# Nanobody substitutions against a DUF3253 domain-containing protein

Target, a DUF3253 domain-containing protein from unclassified Salinisphaera: MSRLEDADPIIAAIRRLTGSRGPDRTCCPSEVARRVAADDWRSAMSAVRAAAVTLACRGEIDICRGGLTLDPEAPLRGPIRLRRRGC

Starting nanobody, numbered sequentially along its chain: QVQLVESGGGLVQAGGSLRLSCAASGITSSIKTMGWYRQAPGKERELVAGIYTGFGLTYYADSVKGRFTISRDNAKNTVYLQMNSLKPEDTAVYYCAAGRGNIVSFDYWGQGTQVTVSS

The two are predicted to dock like this:
């Protein structure tokens, strides 16, 4: 059973998108931002990245760049990708 | 350094409507989220609705979806909760909250406003 105490709709959107892509495909944060903020997606990007860090620190997803898994507790500069962590 | 002032509570008949307001003052530039909690006697505080003030993404508890609407006026640092089709079980003290990060972790709280729904 997932921990559903997170009411934040951004966390829900990340879980849904990474879940549908599975552990072998990534998505970019802007795909999440567009789903939650539509035309205003750029203003949501910092919140999406923060939510992704939260999920990565909890072991639910990986944050990636160029095929490498990044440390979610380190500063994340530049483009990143999100991926469901395998079972 | 942030003060929240709620208004708009009161007594209303079941099926009626109320609109709550929450004005934020002080050092408000760091506020990214605002929301409403409620607490009925003998119950724990419940998050009712929240909003990311910068891009308008909202959250609603299942118990109020379709009946309550949160909205914002960023020029006035104010959020509103429109409460329609009110039920006696909506009776509670409603608290405004504001935060710097997300809608489930708030840093500032108002003193609350009573909403009473009679049958």

All structures and binding outcomes described here were predicted by computation rather than measured.

## Round 1: I to T at position 103, V to P at 104

In the binder's CDR3, I103 lay against target D8 and P9, while V104 grazed target A7 and D8. The variant outperformed the starting design in silico and became the reference. T103 now met target A50 and P104 rested on D8, while binder N102 gained a hydrogen bond to target S46 and contact with A47. Proline restricts the backbone and may have helped settle the loop, although neither substitution was tested alone.

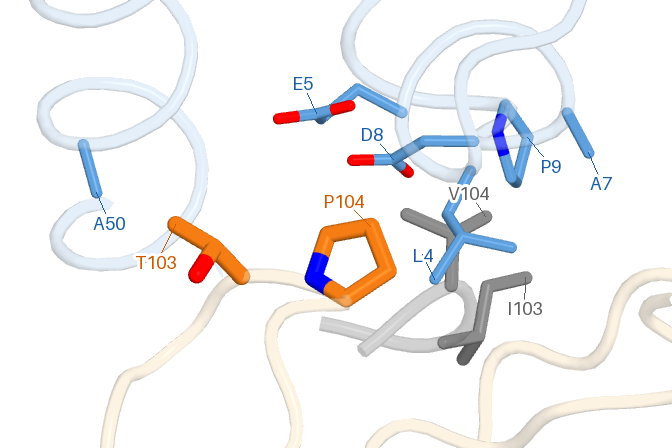
V to P at 104 and I to T at 103 near target D8, P9 and A50, with old side chains gray, new ones orange and target residues blue. Each close-up shows one of several predicted models, with close polar atoms joined by dashes; a bond that most other predictions lack is treated as absent in the text.

## Round 2: Y to L at position 52, F to M at 55, N to H at 102

In CDR2, Y52 hydrogen-bonded to target D8 and packed against I10 and A47, and F55 covered target I10, S43, A44 and A47. N102 bonded to target S46 and touched A47. Together the substitutions were predicted to weaken binding greatly. No reliable complex emerged, perhaps because two aromatic rings and the tyrosine hydroxyl were lost at once.

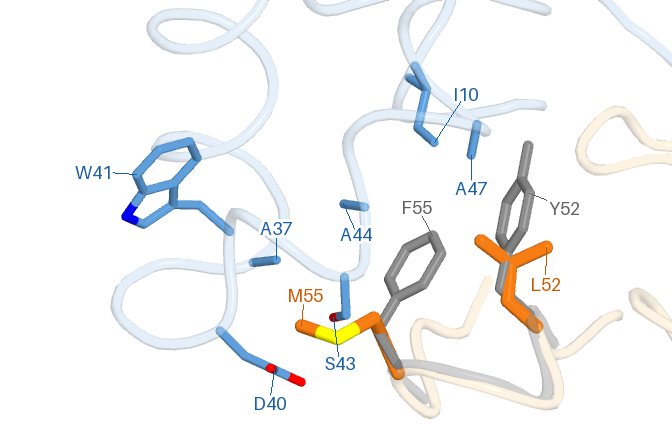
F to M at 55 and Y to L at 52, overlaid on the earlier pose near target I10, A44 and A47.

## Round 3: G to K at position 54, N to E at 102, F to R at 106

Neither G54 in CDR2 nor F106 in CDR3 touched the target consistently, whereas N102 engaged target S46 and A47. This combination was predicted to strengthen binding substantially and became the reference.

K54 reached target S43, R106 lay against L4, and E102 kept the S46 hydrogen bond while packing on S46 and A50. Binder F55 added target A37, although binder Y59 left A7. Long charged side chains can pack through their carbon stems while their tips stay solvated, which may have extended the interface. The credit belonged to the set as a whole.

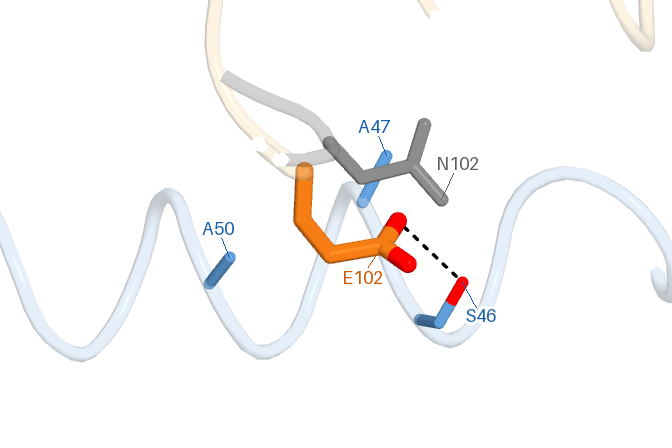
N to E at 102 beside target S46, A47 and A50.

## Round 4: Y to R at position 52, Y to L at 59

Y52 bonded to target D8, and Y59, also in CDR2, rested on target P9. The variant fell far behind the reference in silico, and its placement was uncertain. Arginine can pair with aspartate, but may have been a poor substitute for a ring that also packed against I10 and A47.

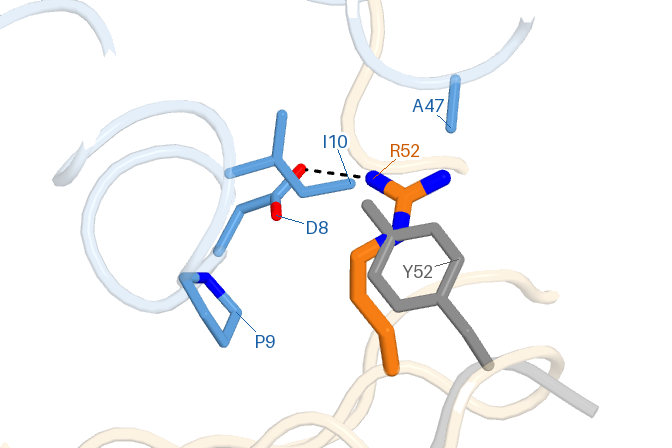
Y to R at 52 near target D8, I10 and A47.

## Round 5: Y to E at position 52, F to I at 55

Both binder rings contacted target I10 and A47, with F55 also spanning A37, S43 and A44. Predicted binding weakened sharply, and no dependable pose was found. Glutamate would put negative charge near D8, and isoleucine might cover less of the alanine-rich surface.

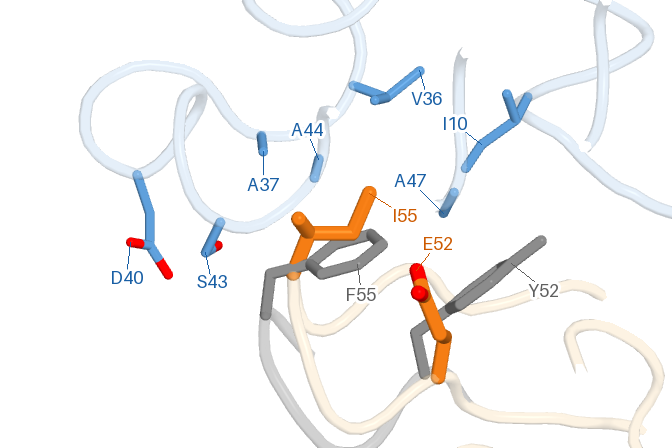
F to I at 55 and Y to E at 52, superimposed on the earlier pose near target I10, A37 and A47.

## Round 6: L to F at position 57

L57 in CDR2 nestled against target P9, I10 and V36. This single substitution underperformed badly in silico, leaving the binding mode unresolved. Both side chains are hydrophobic, so shape was the likelier problem: a rigid ring may not fit where branched leucine did.

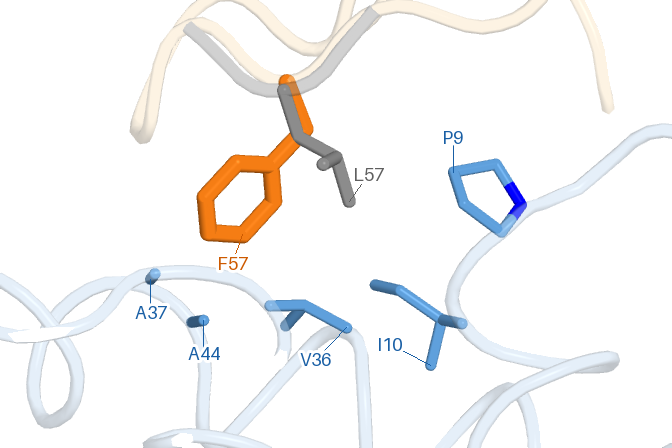
L to F at 57, placed on the earlier pose beside target P9, I10 and V36.

## Round 7: L to V at position 57, T to A at 103

L57 occupied the target's P9, I10 and V36 patch, and T103 touched target A50 and A51. The pair was predicted to weaken binding severely, with no credible docking. Both replacements were smaller, and either might have left a gap.

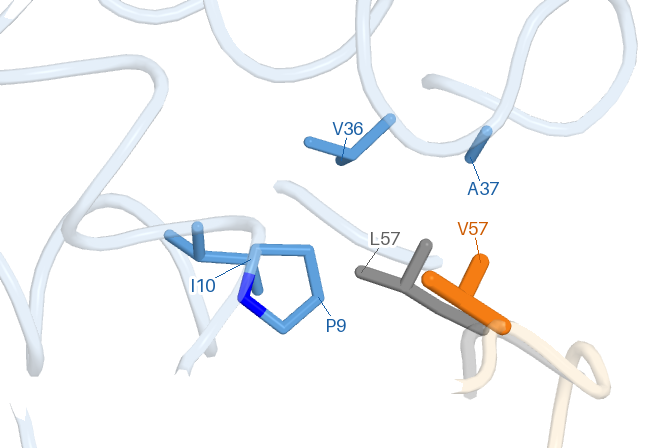
L to V at 57 near target P9, I10 and V36.

## Round 8: L to F at position 57, R to K at 106

Besides the L57 contact with target P9, I10 and V36, this round involved R106, which leaned on target L4. The design did far worse than the reference in silico and had no well-defined pose. Since F57 alone had behaved similarly, little could be learned about lysine.

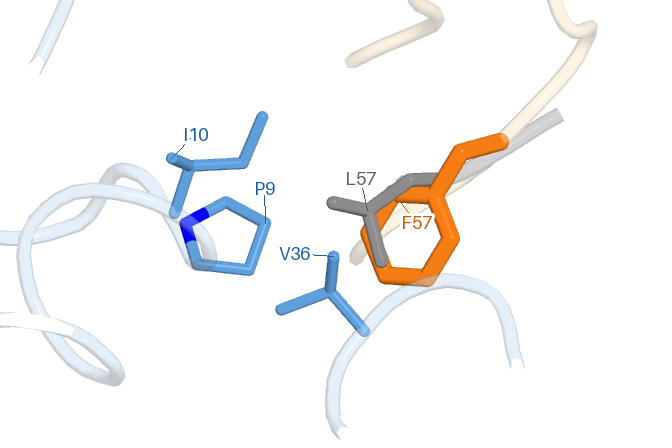
L to F at 57 with target P9, I10 and V36.

## Round 9: L to Y at position 57, P to N at 104, S to F at 105

L57 sat on its hydrophobic patch, P104 contacted target L4 and D8, and S105 only brushed L4. A large loss of binding was predicted, and the complex could not be modelled reliably. Tyrosine may have shared phenylalanine's difficulty at 57, although altering CDR3 could also have contributed.

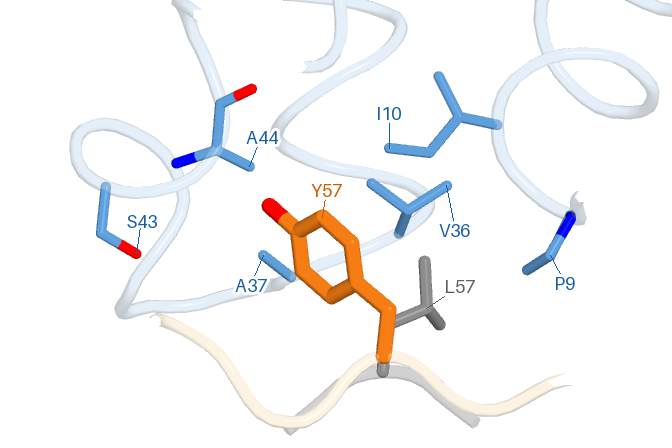
L to Y at 57, overlaid on the earlier pose near target P9, I10 and V36.

## Round 10: T to L at position 58, R to N at 106

T58 in CDR2 made only glancing contact with target P9, while R106 packed against target L4. The variant underperformed by a wide margin in silico, without a convincing pose. Asparagine may have been too short to reach L4, or leucine may have disturbed the backbone next to L57.

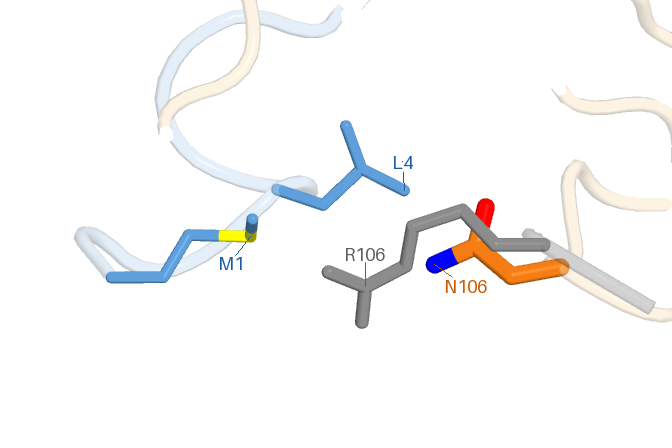
R to N at 106, set on the earlier pose near target M1 and L4.

## Round 11: F to V at position 55, L to N at 57

F55 and L57 covered adjoining target surfaces that met at I10. Replacing them was predicted to weaken binding drastically. No trustworthy arrangement remained, plausibly because a smaller residue and a polar one could not bury this largely nonpolar region.

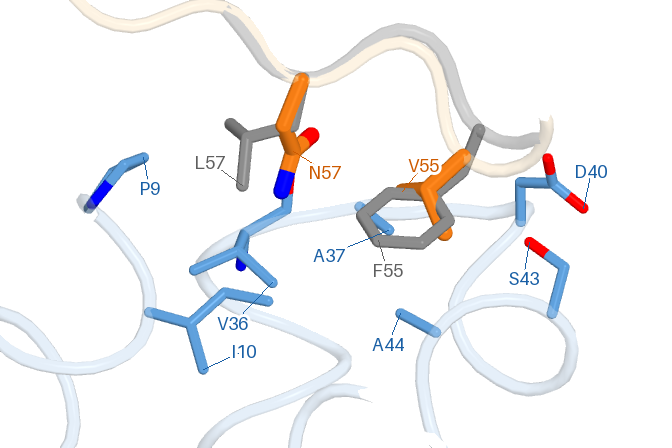
F to V at 55 and L to N at 57, superimposed on the earlier pose near target I10, V36 and A44.

## Round 12: K to S at position 54, E to G at 102, R to F at 106

K54 touched target S43, E102 engaged S46 and A50, and R106 met L4. In silico, the variant underperformed heavily.

S54 and G102 scarcely reached the target, and the S46 bond disappeared, although F106 still contacted L4. Binder T103 left A50 and bonded to target D8, and binder Y59 gained A7 and D8, but L57 lost I10 and P104 lost D8. The result was consistent with the long side chains from round 3 helping as a group.

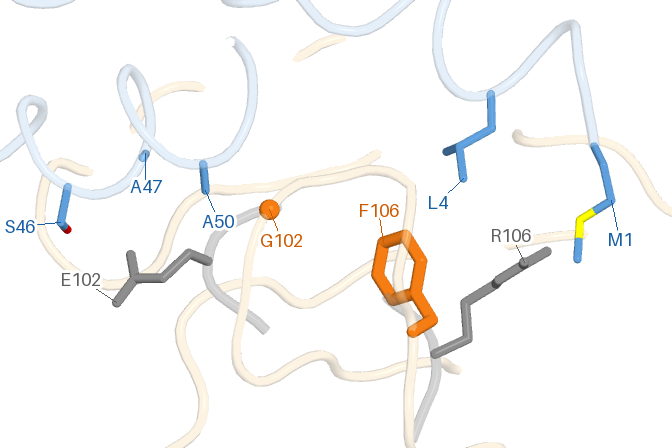
E to G at 102 and R to F at 106 near target L4, S46 and A50.

## Round 13: Y to S at position 52, Y to M at 59

Y52 supplied a hydrogen bond to target D8, and Y59 packed against target P9. Much weaker binding was predicted.

The nanobody shifted, putting S52 on P9 and M59 on A7, P9 and A12. Binder T33 and Y37 found new contacts near the target's N-terminus, while K54 left S43 and E102 lost its S46 bond. The tyrosines had probably helped fix the binder's orientation.

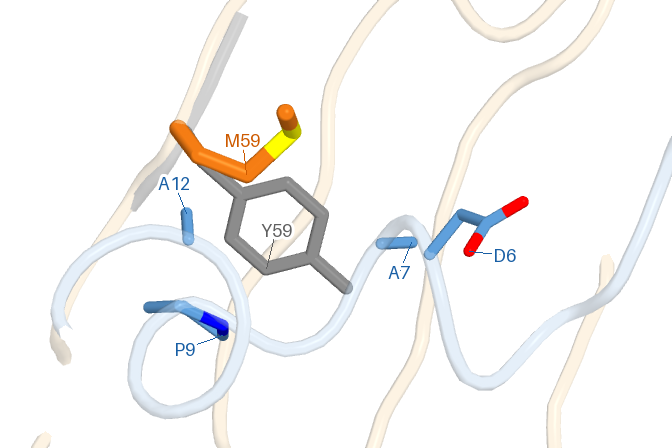
Y to M at 59 near target A7, P9 and A12, with the old binder laid onto the new pose.

## Round 14: F to L at position 55, S to D at 105

F55 spanned target I10, A37, S43, A44 and A47, whereas S105 hardly met L4. The variant performed far below the reference in silico.

L55 retained only S43 and A44, and D105 made no stable contact. Binder Y59 gained target A7 and D8, but K54 lost S43, L57 lost V36 and E102 no longer packed against S46. Leucine apparently could not match the ring's coverage, though the aspartate may also have mattered.

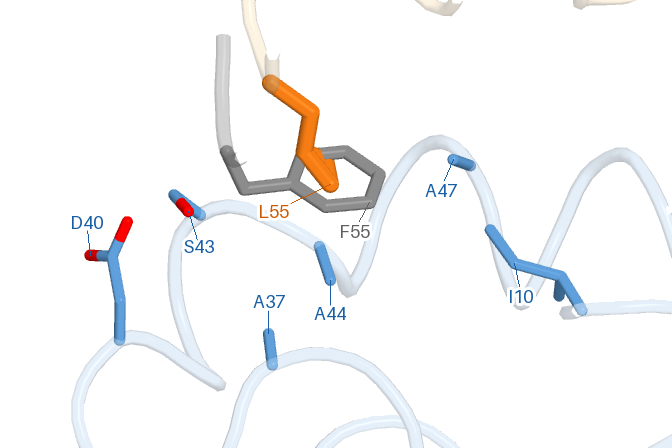
F to L at 55 among target I10, A37, S43, A44 and A47.

## Round 15: G to K at position 101

G101 in CDR3 had no consistent contact with the target. This substitution was predicted to strengthen binding, and the variant became the reference. K101 made no steady contact either, and binder E102 lost its hydrogen bond to target S46, so the contacts did not explain the gain. Reduced loop flexibility or the added positive charge may have helped.

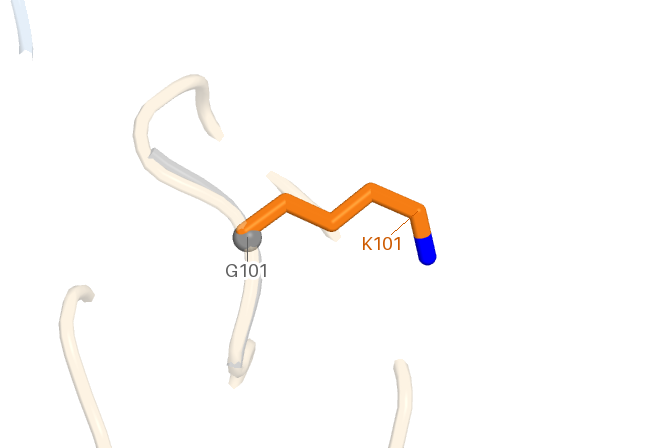
G to K at 101, with no target residue close enough to be drawn.

## Round 16: L to F at position 57

In the K101 background, L57 still touched target P9, I10 and V36. Phenylalanine was again predicted to weaken binding greatly and gave no reliable pose, supporting the inference that this site selects for shape.

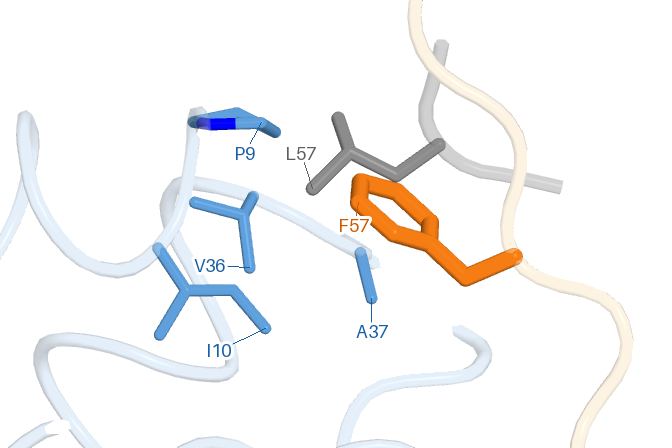
L to F at 57 next to target P9, I10, V36 and A37.

## Round 17: F to Y at position 55, E to L at 102

F55 lay between target I10, A37 and the S43 to A47 stretch, and E102 packed against target S46 and A50. The pair underperformed markedly in silico, with the pose undetermined. The added hydroxyl may have crowded the F55 site, or leucine may have suited the S46 edge poorly.

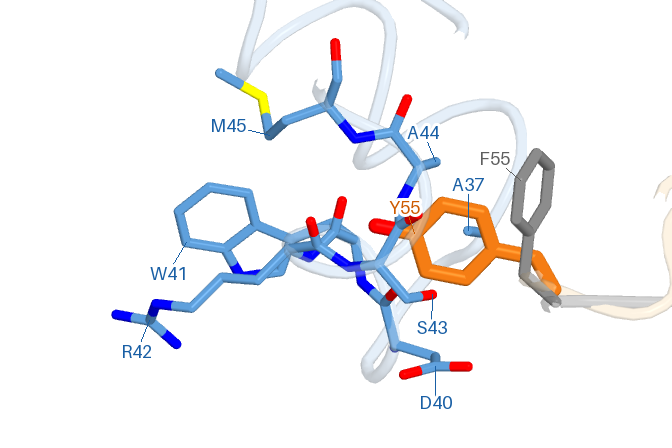
F to Y at 55, overlaid on the earlier pose near target A37, D40 and A44.

## The resulting design

The round 15 variant was the best overall. It carried K54, K101, E102, T103, P104 and R106, had a confidently modelled interface, and far outperformed the starting nanobody in silico.

Final sequence: QVQLVESGGGLVQAGGSLRLSCAASGITSSIKTMGWYRQAPGKERELVAGIYTKFGLTYYADSVKGRFTISRDNAKNTVYLQMNSLKPEDTAVYYCAAGRKETPSRDYWGQGTQVTVSS

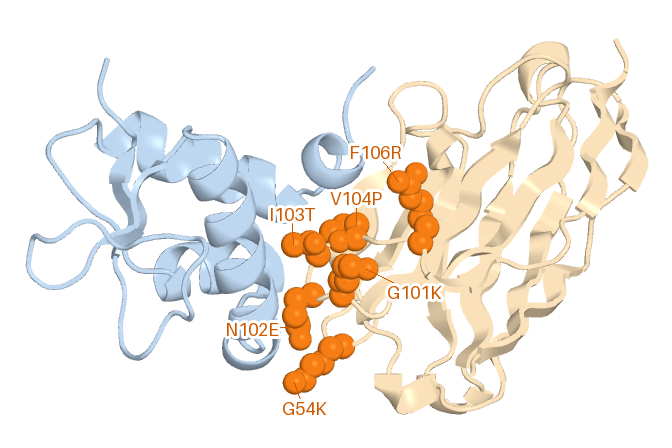
The whole final complex, with the target pale blue, the binder pale orange and side chains that differ from the start as orange spheres.

## What the target wants from a binder

The predictions favored keeping the CDR2 core: a hydrogen-bonding aromatic, Y52, at target D8; a broad nonpolar ring, F55, across I10, A37, A44 and A47; and a branched aliphatic, L57, against P9, I10 and V36. Binder Y59 added packing on P9. Every variant altering these positions underperformed, although only position 57 was changed in isolation.

Around that core, the predictions favored long, polar-tipped side chains: K54 at target S43, E102 at S46 and A50, and R106 at L4, which binder framework residues Y37 and L47 also touched. Compact T103 and P104 met target A50 and D8, respectively, and lysine was preferred to glycine at 101 despite lacking steady contact.

The changes to avoid, on this computed evidence, were a ring at 57, removal of the rings at 52 and 55, and shortening the peripheral side chains together.